A nanobody against an AraC/XylS-type helix-turn-helix protein

The starting design is a 113-residue nanobody that sits against helices and adjoining loops of an HTH araC/xylS-type domain-containing protein from Bacteroidota, using all three complementarity-determining regions (CDRs). Every structure and every effect on binding described here comes from computation, not measurement.

Target sequence: MTNVIEETILPTILVSDIDNAKREGIYRMSDVQLMQKVYDYILDNLDKPLPTLKELSRIFGTNEYKLKYGFKYLFKTSIYQFYNIKRLKKAHLLIQQTTIQLKEIALMFGFTTYPNFSKAFKKLFGYSPNDIKRKL

Starting nanobody: DVQLVESGGGLVQPGGSLRLSCAASESYLIDHIAAWYRQGPGEQRELVAVISPTDVAFYADSVKGRFTISRDNAKNMVYLLMSNLRPEDTAVYYCNRLLSGPWGQGTQVTVSS

Residues are numbered sequentially along each chain, without an antibody numbering scheme. In CDR1, Asp31 and His32 hydrogen-bond to target Tyr39, while Ile33 lies against target Val32 and Phe75. CDR2 residues 52 to 56 meet the target stretch from Tyr73 to Lys76, and binder Leu47, Val50 and Phe58 gather around target Met29. In CDR3, Leu98 and Leu99 cover the target helix from Val32 to Lys37. Substitutions always refer to the nanobody, and each variant is compared with the parent, the best design up to that point.

With p.Phe58Met, computed binding goes up. Phenylalanine rests on target Ala21, Ile26, Tyr27, Arg28, Met29 and Val32, and methionine keeps all of these except Ala21. A flexible nonpolar chain may follow this uneven surface well, although the contacts alone do not explain the gain. This variant becomes the parent.

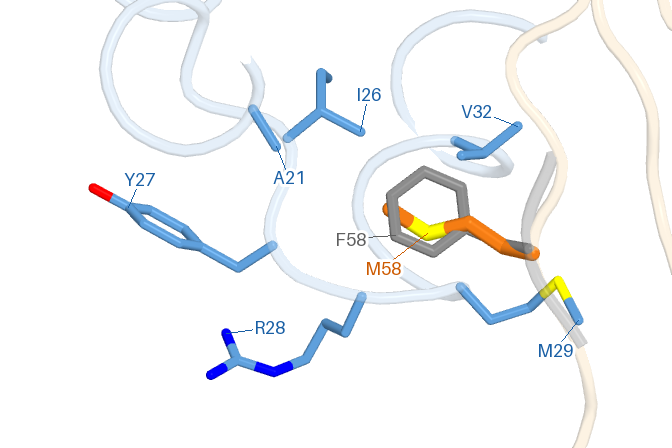
p.Phe58Met beside target Ile26 to Met29 and Val32, with the old side chain gray, the new one orange and target residues blue. These views use one predicted model apiece and draw its polar contacts as dashes; the discussion ignores those that don't recur across predictions.

The variant p.Ile33Leu+p.Thr54Ala+p.Val56Leu+p.Leu99His underperforms by a wide margin in silico. It yields no reliable model of the complex. In the parent, these positions touch target Val32 and Phe75, the loop-adjacent stretch around Leu74, and Gln36 and Lys37. With so much of the interface altered at once, this result cannot single out a cause, and the parent stays.

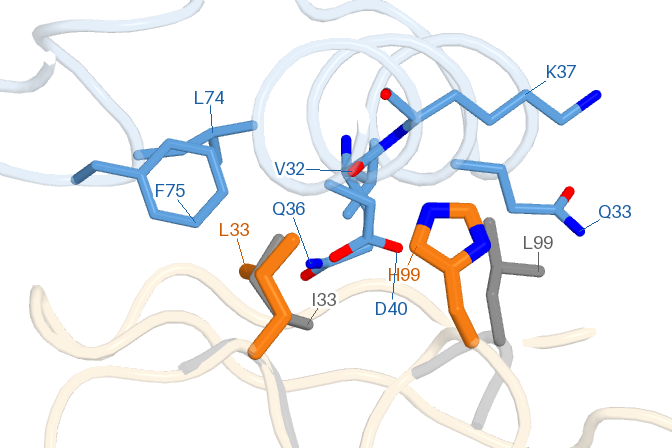
p.Ile33Leu and p.Leu99His laid onto the parent's pose, near target Val32, Gln36, Lys37 and Phe75.

p.Ile33Met is predicted to diminish binding sharply. Methionine retains isoleucine's contacts with target Val32 and Phe75 and adds packing and a backbone hydrogen bond to Gln36. However, binder Met58 loses touch with target Ile26 and Tyr27, so the local gains may come at the expense of the fit elsewhere. The substitution is dropped.

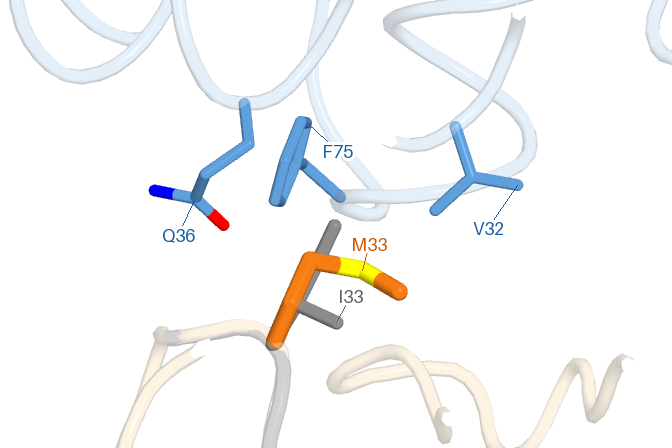
p.Ile33Met near target Val32, Gln36 and Phe75, with the parent laid onto the new pose.

With p.Ile33Leu alone, the modelled interaction gets much weaker. Where isoleucine sits against target Val32 and Phe75, its isomer gives no dependable pose. Leucine branches one carbon farther from the backbone, a difference this parent seems to tolerate poorly. This substitution could by itself account for the earlier combined result, and Ile33 is kept.

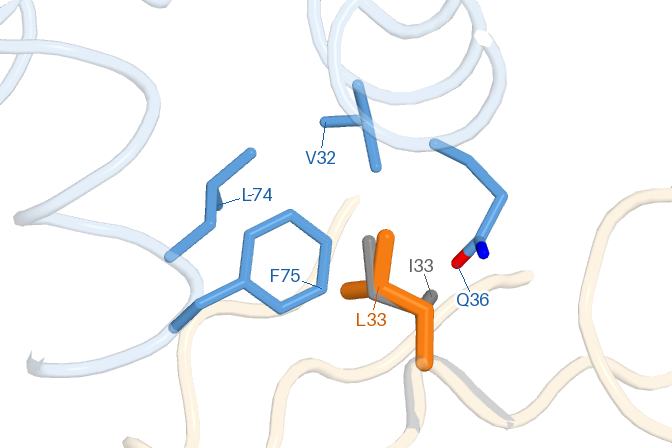
p.Ile33Leu laid onto the parent's pose, near target Val32 and Phe75.

Computed binding goes down with p.Val50Ile. Both side chains touch target Met29 and Val32, but the nanobody shifts. Binder Asp31 gains a salt bridge to target Lys86 and binder Thr54 reaches Phe75, while binder Leu47 leaves target Gln33 and binder Met58 leaves Tyr27. The extra carbon probably crowds a site that valine already fills, so Val50 remains.

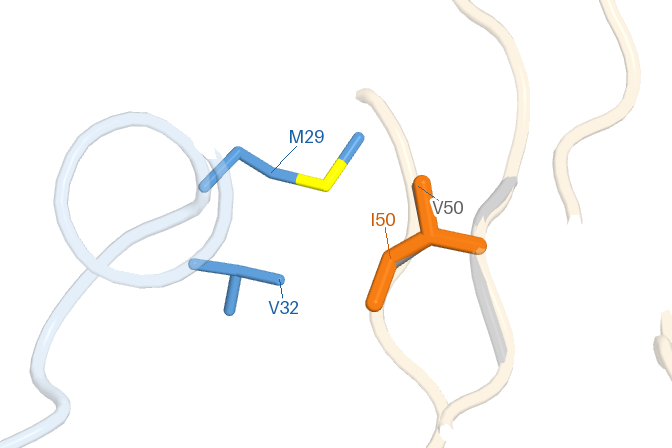
p.Val50Ile near target Met29 and Val32, with the parent laid onto the new pose.

p.Ser52Ala outperforms the parent in silico. Alanine gives up serine's hydrogen bond to the backbone of target Leu74 but still packs against that residue. Nearby, binder Thr54 gains contact with target Tyr73 and a backbone-to-backbone hydrogen bond with Leu74. Removing the hydroxyl plausibly lets the loop settle closer, exchanging one polar contact for a better-placed one. Ala52 is carried forward.

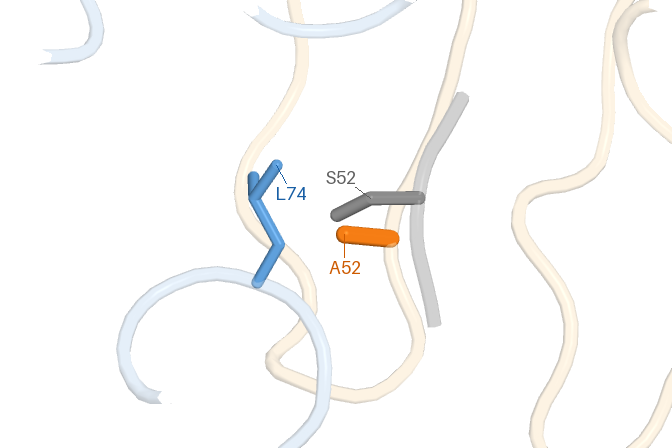
p.Ser52Ala beside target Leu74.

The modelled interaction becomes far weaker with p.Pro53Ile. Proline rests on target Phe75, whereas the isoleucine variant cannot be placed with confidence. Proline's ring restricts the backbone and may hold the CDR2 turn in shape, which another nonpolar side chain would not do. The parent is unchanged.

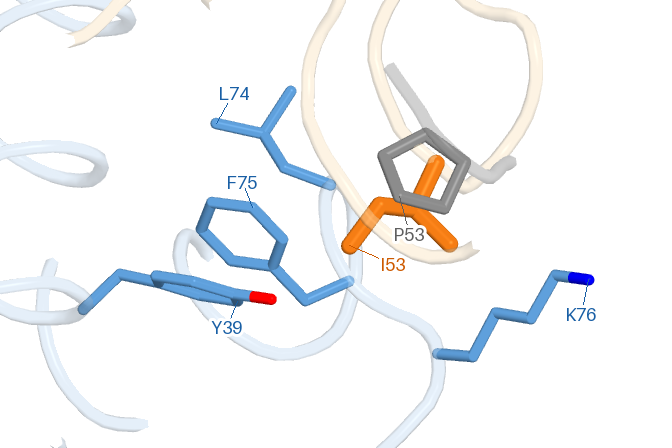
p.Pro53Ile laid onto the parent's pose, near target Leu74, Phe75 and Lys76.

p.Leu29Phe leaves computed binding about the same. Neither residue at this CDR1 position makes lasting contact with the target, which fits the neutral result. Elsewhere, binder Leu99 loses a contact with target Gln33. The variant is not adopted.

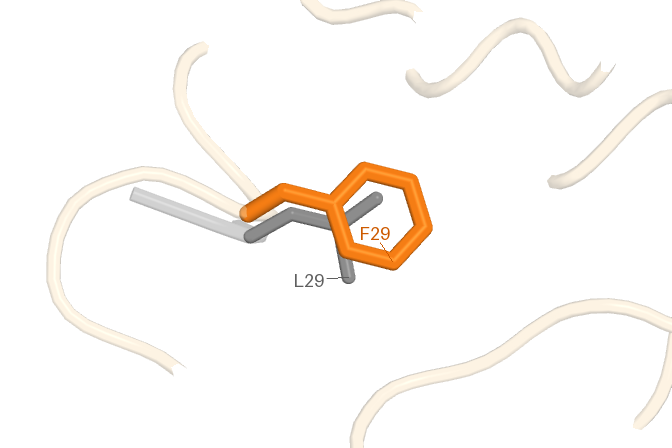
p.Leu29Phe, with no target residue close enough to be drawn.

For p.Leu98Ser, computed binding goes down steeply. Leucine spans target Val32, Gln33 and Gln36, while the small, polar serine holds none of them steadily, and binder Leu99 also loses Gln36. Binder Ile33 gains packing and a backbone hydrogen bond to Gln36, apparently too little to replace the nonpolar cover on this helix. Leu98 stays.

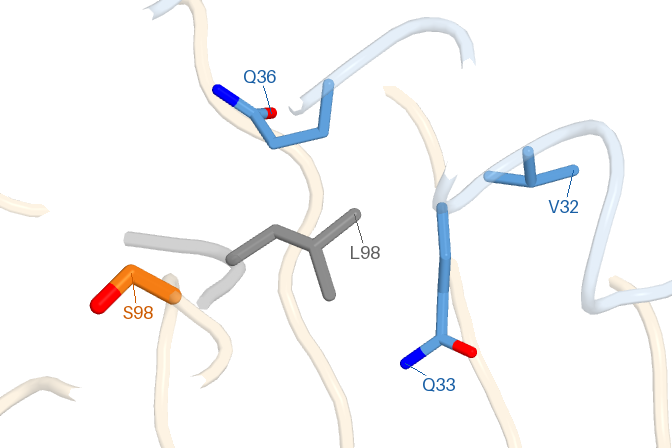
p.Leu98Ser facing target Val32, Gln33 and Gln36.

p.Leu98Val also underperforms heavily in silico. Of leucine's partners, valine reaches only target Gln36. Binder Ile33 again hydrogen-bonds to that residue, but binder His32 loses its hydrogen bond to target Tyr39, and binder Met58 its contact with Tyr27. Nonpolar character seems insufficient without leucine's reach, and the parent is retained.

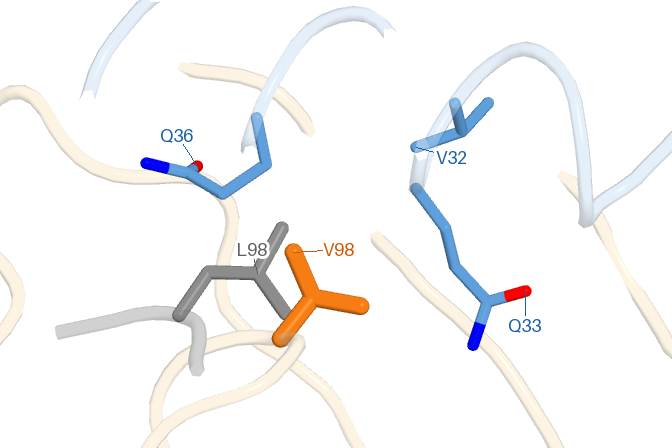
p.Leu98Val facing target Val32, Gln33 and Gln36.

The combination p.Leu29Phe+p.Ala57Thr+p.Tyr59Asp+p.Leu99His is predicted to boost binding. Binder positions 29 and 57 have no stable target contact before or after, and position 59 only grazes target Met29 either way. His99 lies on target Gln33, Gln36 and Lys37, as leucine does. An imidazole may suit these polar neighbours, but the contacts do not account for the gain, and no single substitution can take the credit. All four pass into the new parent.

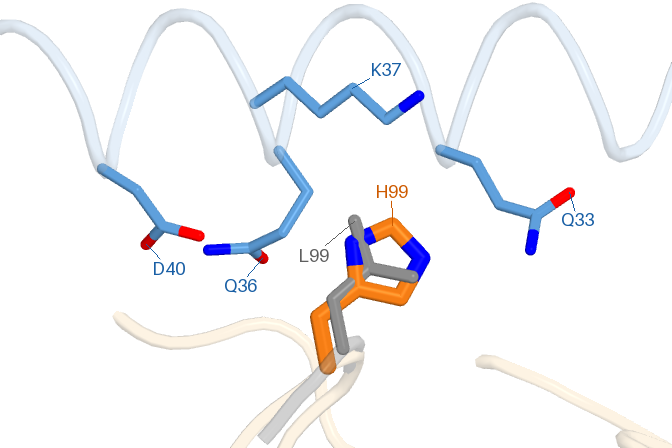
p.Leu99His beside target Gln33, Gln36, Lys37 and Asp40.

With p.Ala52Phe, computed binding goes down a long way. The ring adds target Tyr73 to alanine's contact with Leu74, but the pose moves. Binder Tyr37 and Leu47 form hydrogen bonds to target Gln36 and Gln33, respectively, and binder Leu98 reaches Leu74. Meanwhile CDR1 loses Asp31's hydrogen bond and His32's packing on target Tyr39, as well as Ile33's contact with Phe75. The ring probably acts as a wedge where only a small residue fits, and Ala52 is kept.

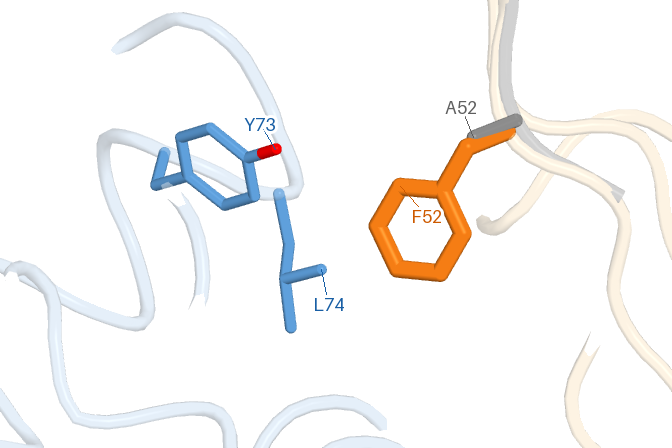
p.Ala52Phe near target Tyr73 and Leu74, with the parent laid onto the new pose.

The reversion p.Met58Phe makes no clear difference to the modelled interaction. Both residues cover target Ile26 to Met29 and Val32, although binder Val56 loses contact with target Leu74. Methionine's earlier advantage thus appears to depend on the surrounding sequence. The parent keeps Met58.

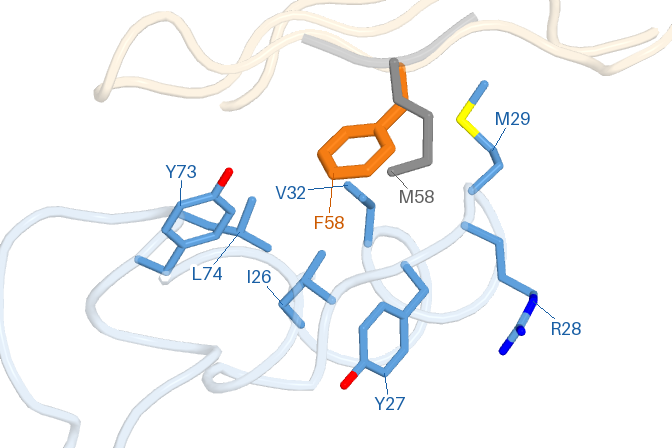
p.Met58Phe beside target Ile26 to Met29 and Val32.

p.Thr54Ala performs on a par with the parent in silico. Alanine loses threonine's side-chain hydrogen bonds to the backbone of target Tyr73 and Leu74, along with its packing on Tyr73. It preserves the backbone-to-backbone bond with Leu74 and the packing on Leu74 and Lys76, suggesting that the loop's placement matters more than the hydroxyl. Thr54 remains.

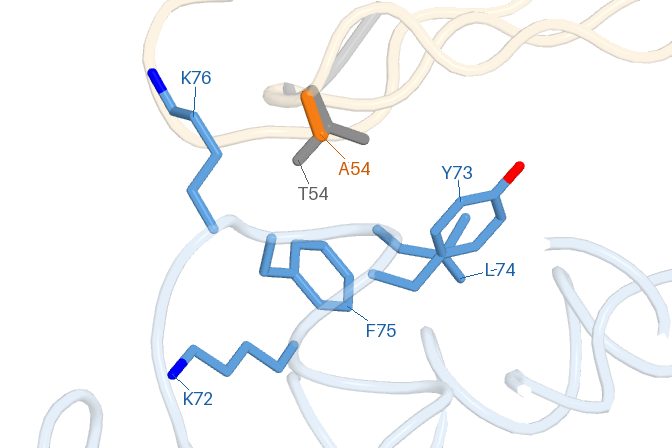
p.Thr54Ala beside target Tyr73, Leu74 and Lys76.

p.Leu98Arg is predicted to diminish binding greatly. Despite its length, arginine touches only target Gln36, giving up Val32 and Gln33. Its charged tip is likely a poor match for the nonpolar Val32. Like serine and valine, it fails to reproduce leucine's spread across the helix, and it is discarded.

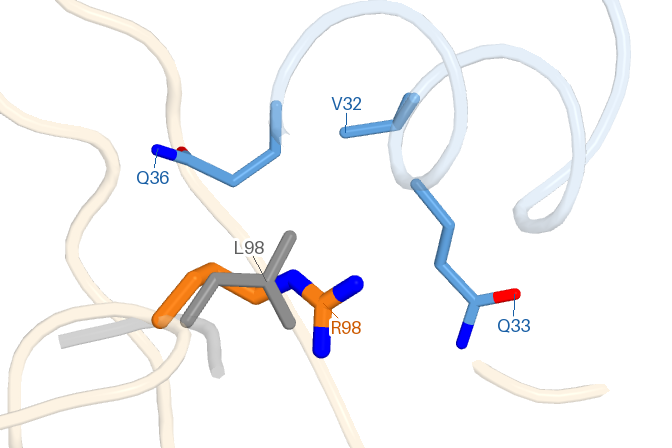
p.Leu98Arg facing target Val32, Gln33 and Gln36.

In the present parent, p.Ile33Leu leaves computed binding essentially level. Isoleucine now touches only target Phe75, while leucine reaches Val32, Gln36 and Phe75 without a predicted benefit. The same substitution was very costly earlier, so the intervening changes seem to have made this position more tolerant, though the contacts do not show how. Ile33 is retained.

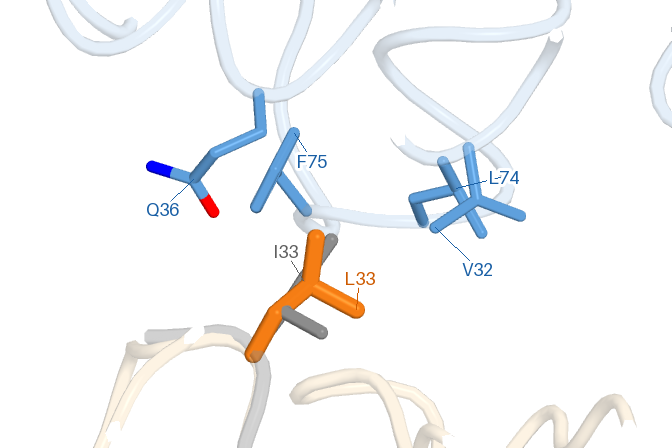
p.Ile33Leu near target Val32, Gln36 and Phe75.

With p.Thr54Asp, the modelled interaction gets much weaker. No trustworthy pose emerges to compare with threonine's contacts at target Tyr73, Leu74 and Lys76. Since alanine is tolerated, losing the hydroxyl is an unlikely cause. More probably, a carboxylate is unfavorable so close to the target's backbone carbonyls, even with Lys76 nearby. The parent stands.

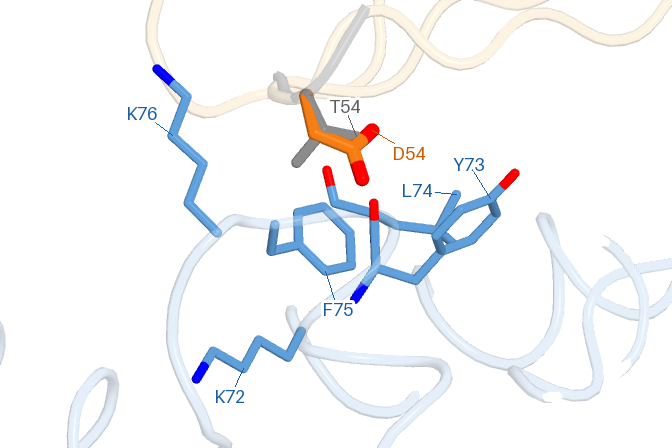
p.Thr54Asp laid onto the parent's pose, near target Tyr73, Leu74 and Lys76.

The best design overall is p.Leu29Phe+p.Ser52Ala+p.Ala57Thr+p.Phe58Met+p.Tyr59Asp+p.Leu99His. It far outperforms the starting design in silico, and its interface is predicted with confidence.

Final nanobody: DVQLVESGGGLVQPGGSLRLSCAASESYFIDHIAAWYRQGPGEQRELVAVIAPTDVTMDADSVKGRFTISRDNAKNMVYLLMSNLRPEDTAVYYCNRLHSGPWGQGTQVTVSS

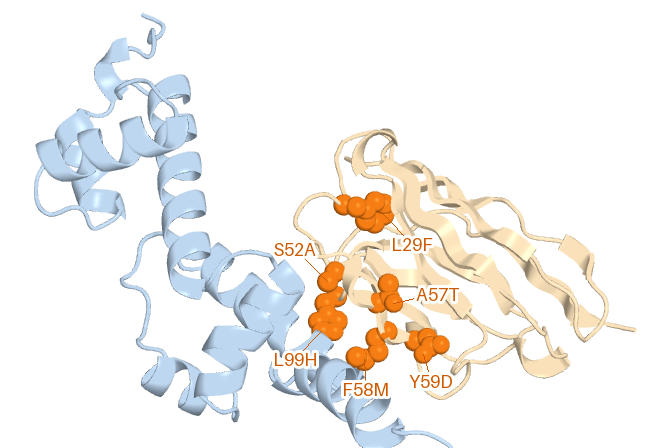
The final complex, with the target pale blue, the nanobody pale orange and side chains that differ from the start as orange spheres.

For this target, the predictions favor closely fitted, mostly nonpolar side chains. On the helix, they favor binder Leu98 across target Val32, Gln33 and Gln36, with histidine acceptable at position 99. Around target Met29, they favor valine at binder position 50 and methionine or phenylalanine at 58. Against target Tyr73 to Lys76, CDR2 does best with alanine at 52, proline at 53 and a small uncharged residue at 54, whose backbone bonds to Leu74. In CDR1, Asp31 and His32 maintain their hydrogen bonds to target Tyr39, and isoleucine is the dependable choice at 33, with leucine tolerated only in the later background. The predictions disfavor added bulk at binder positions 50 and 52, methionine at 33, isoleucine at 53, aspartate at 54, and shorter or charged replacements at 98. New contacts count for little when they unseat the rest of the interface.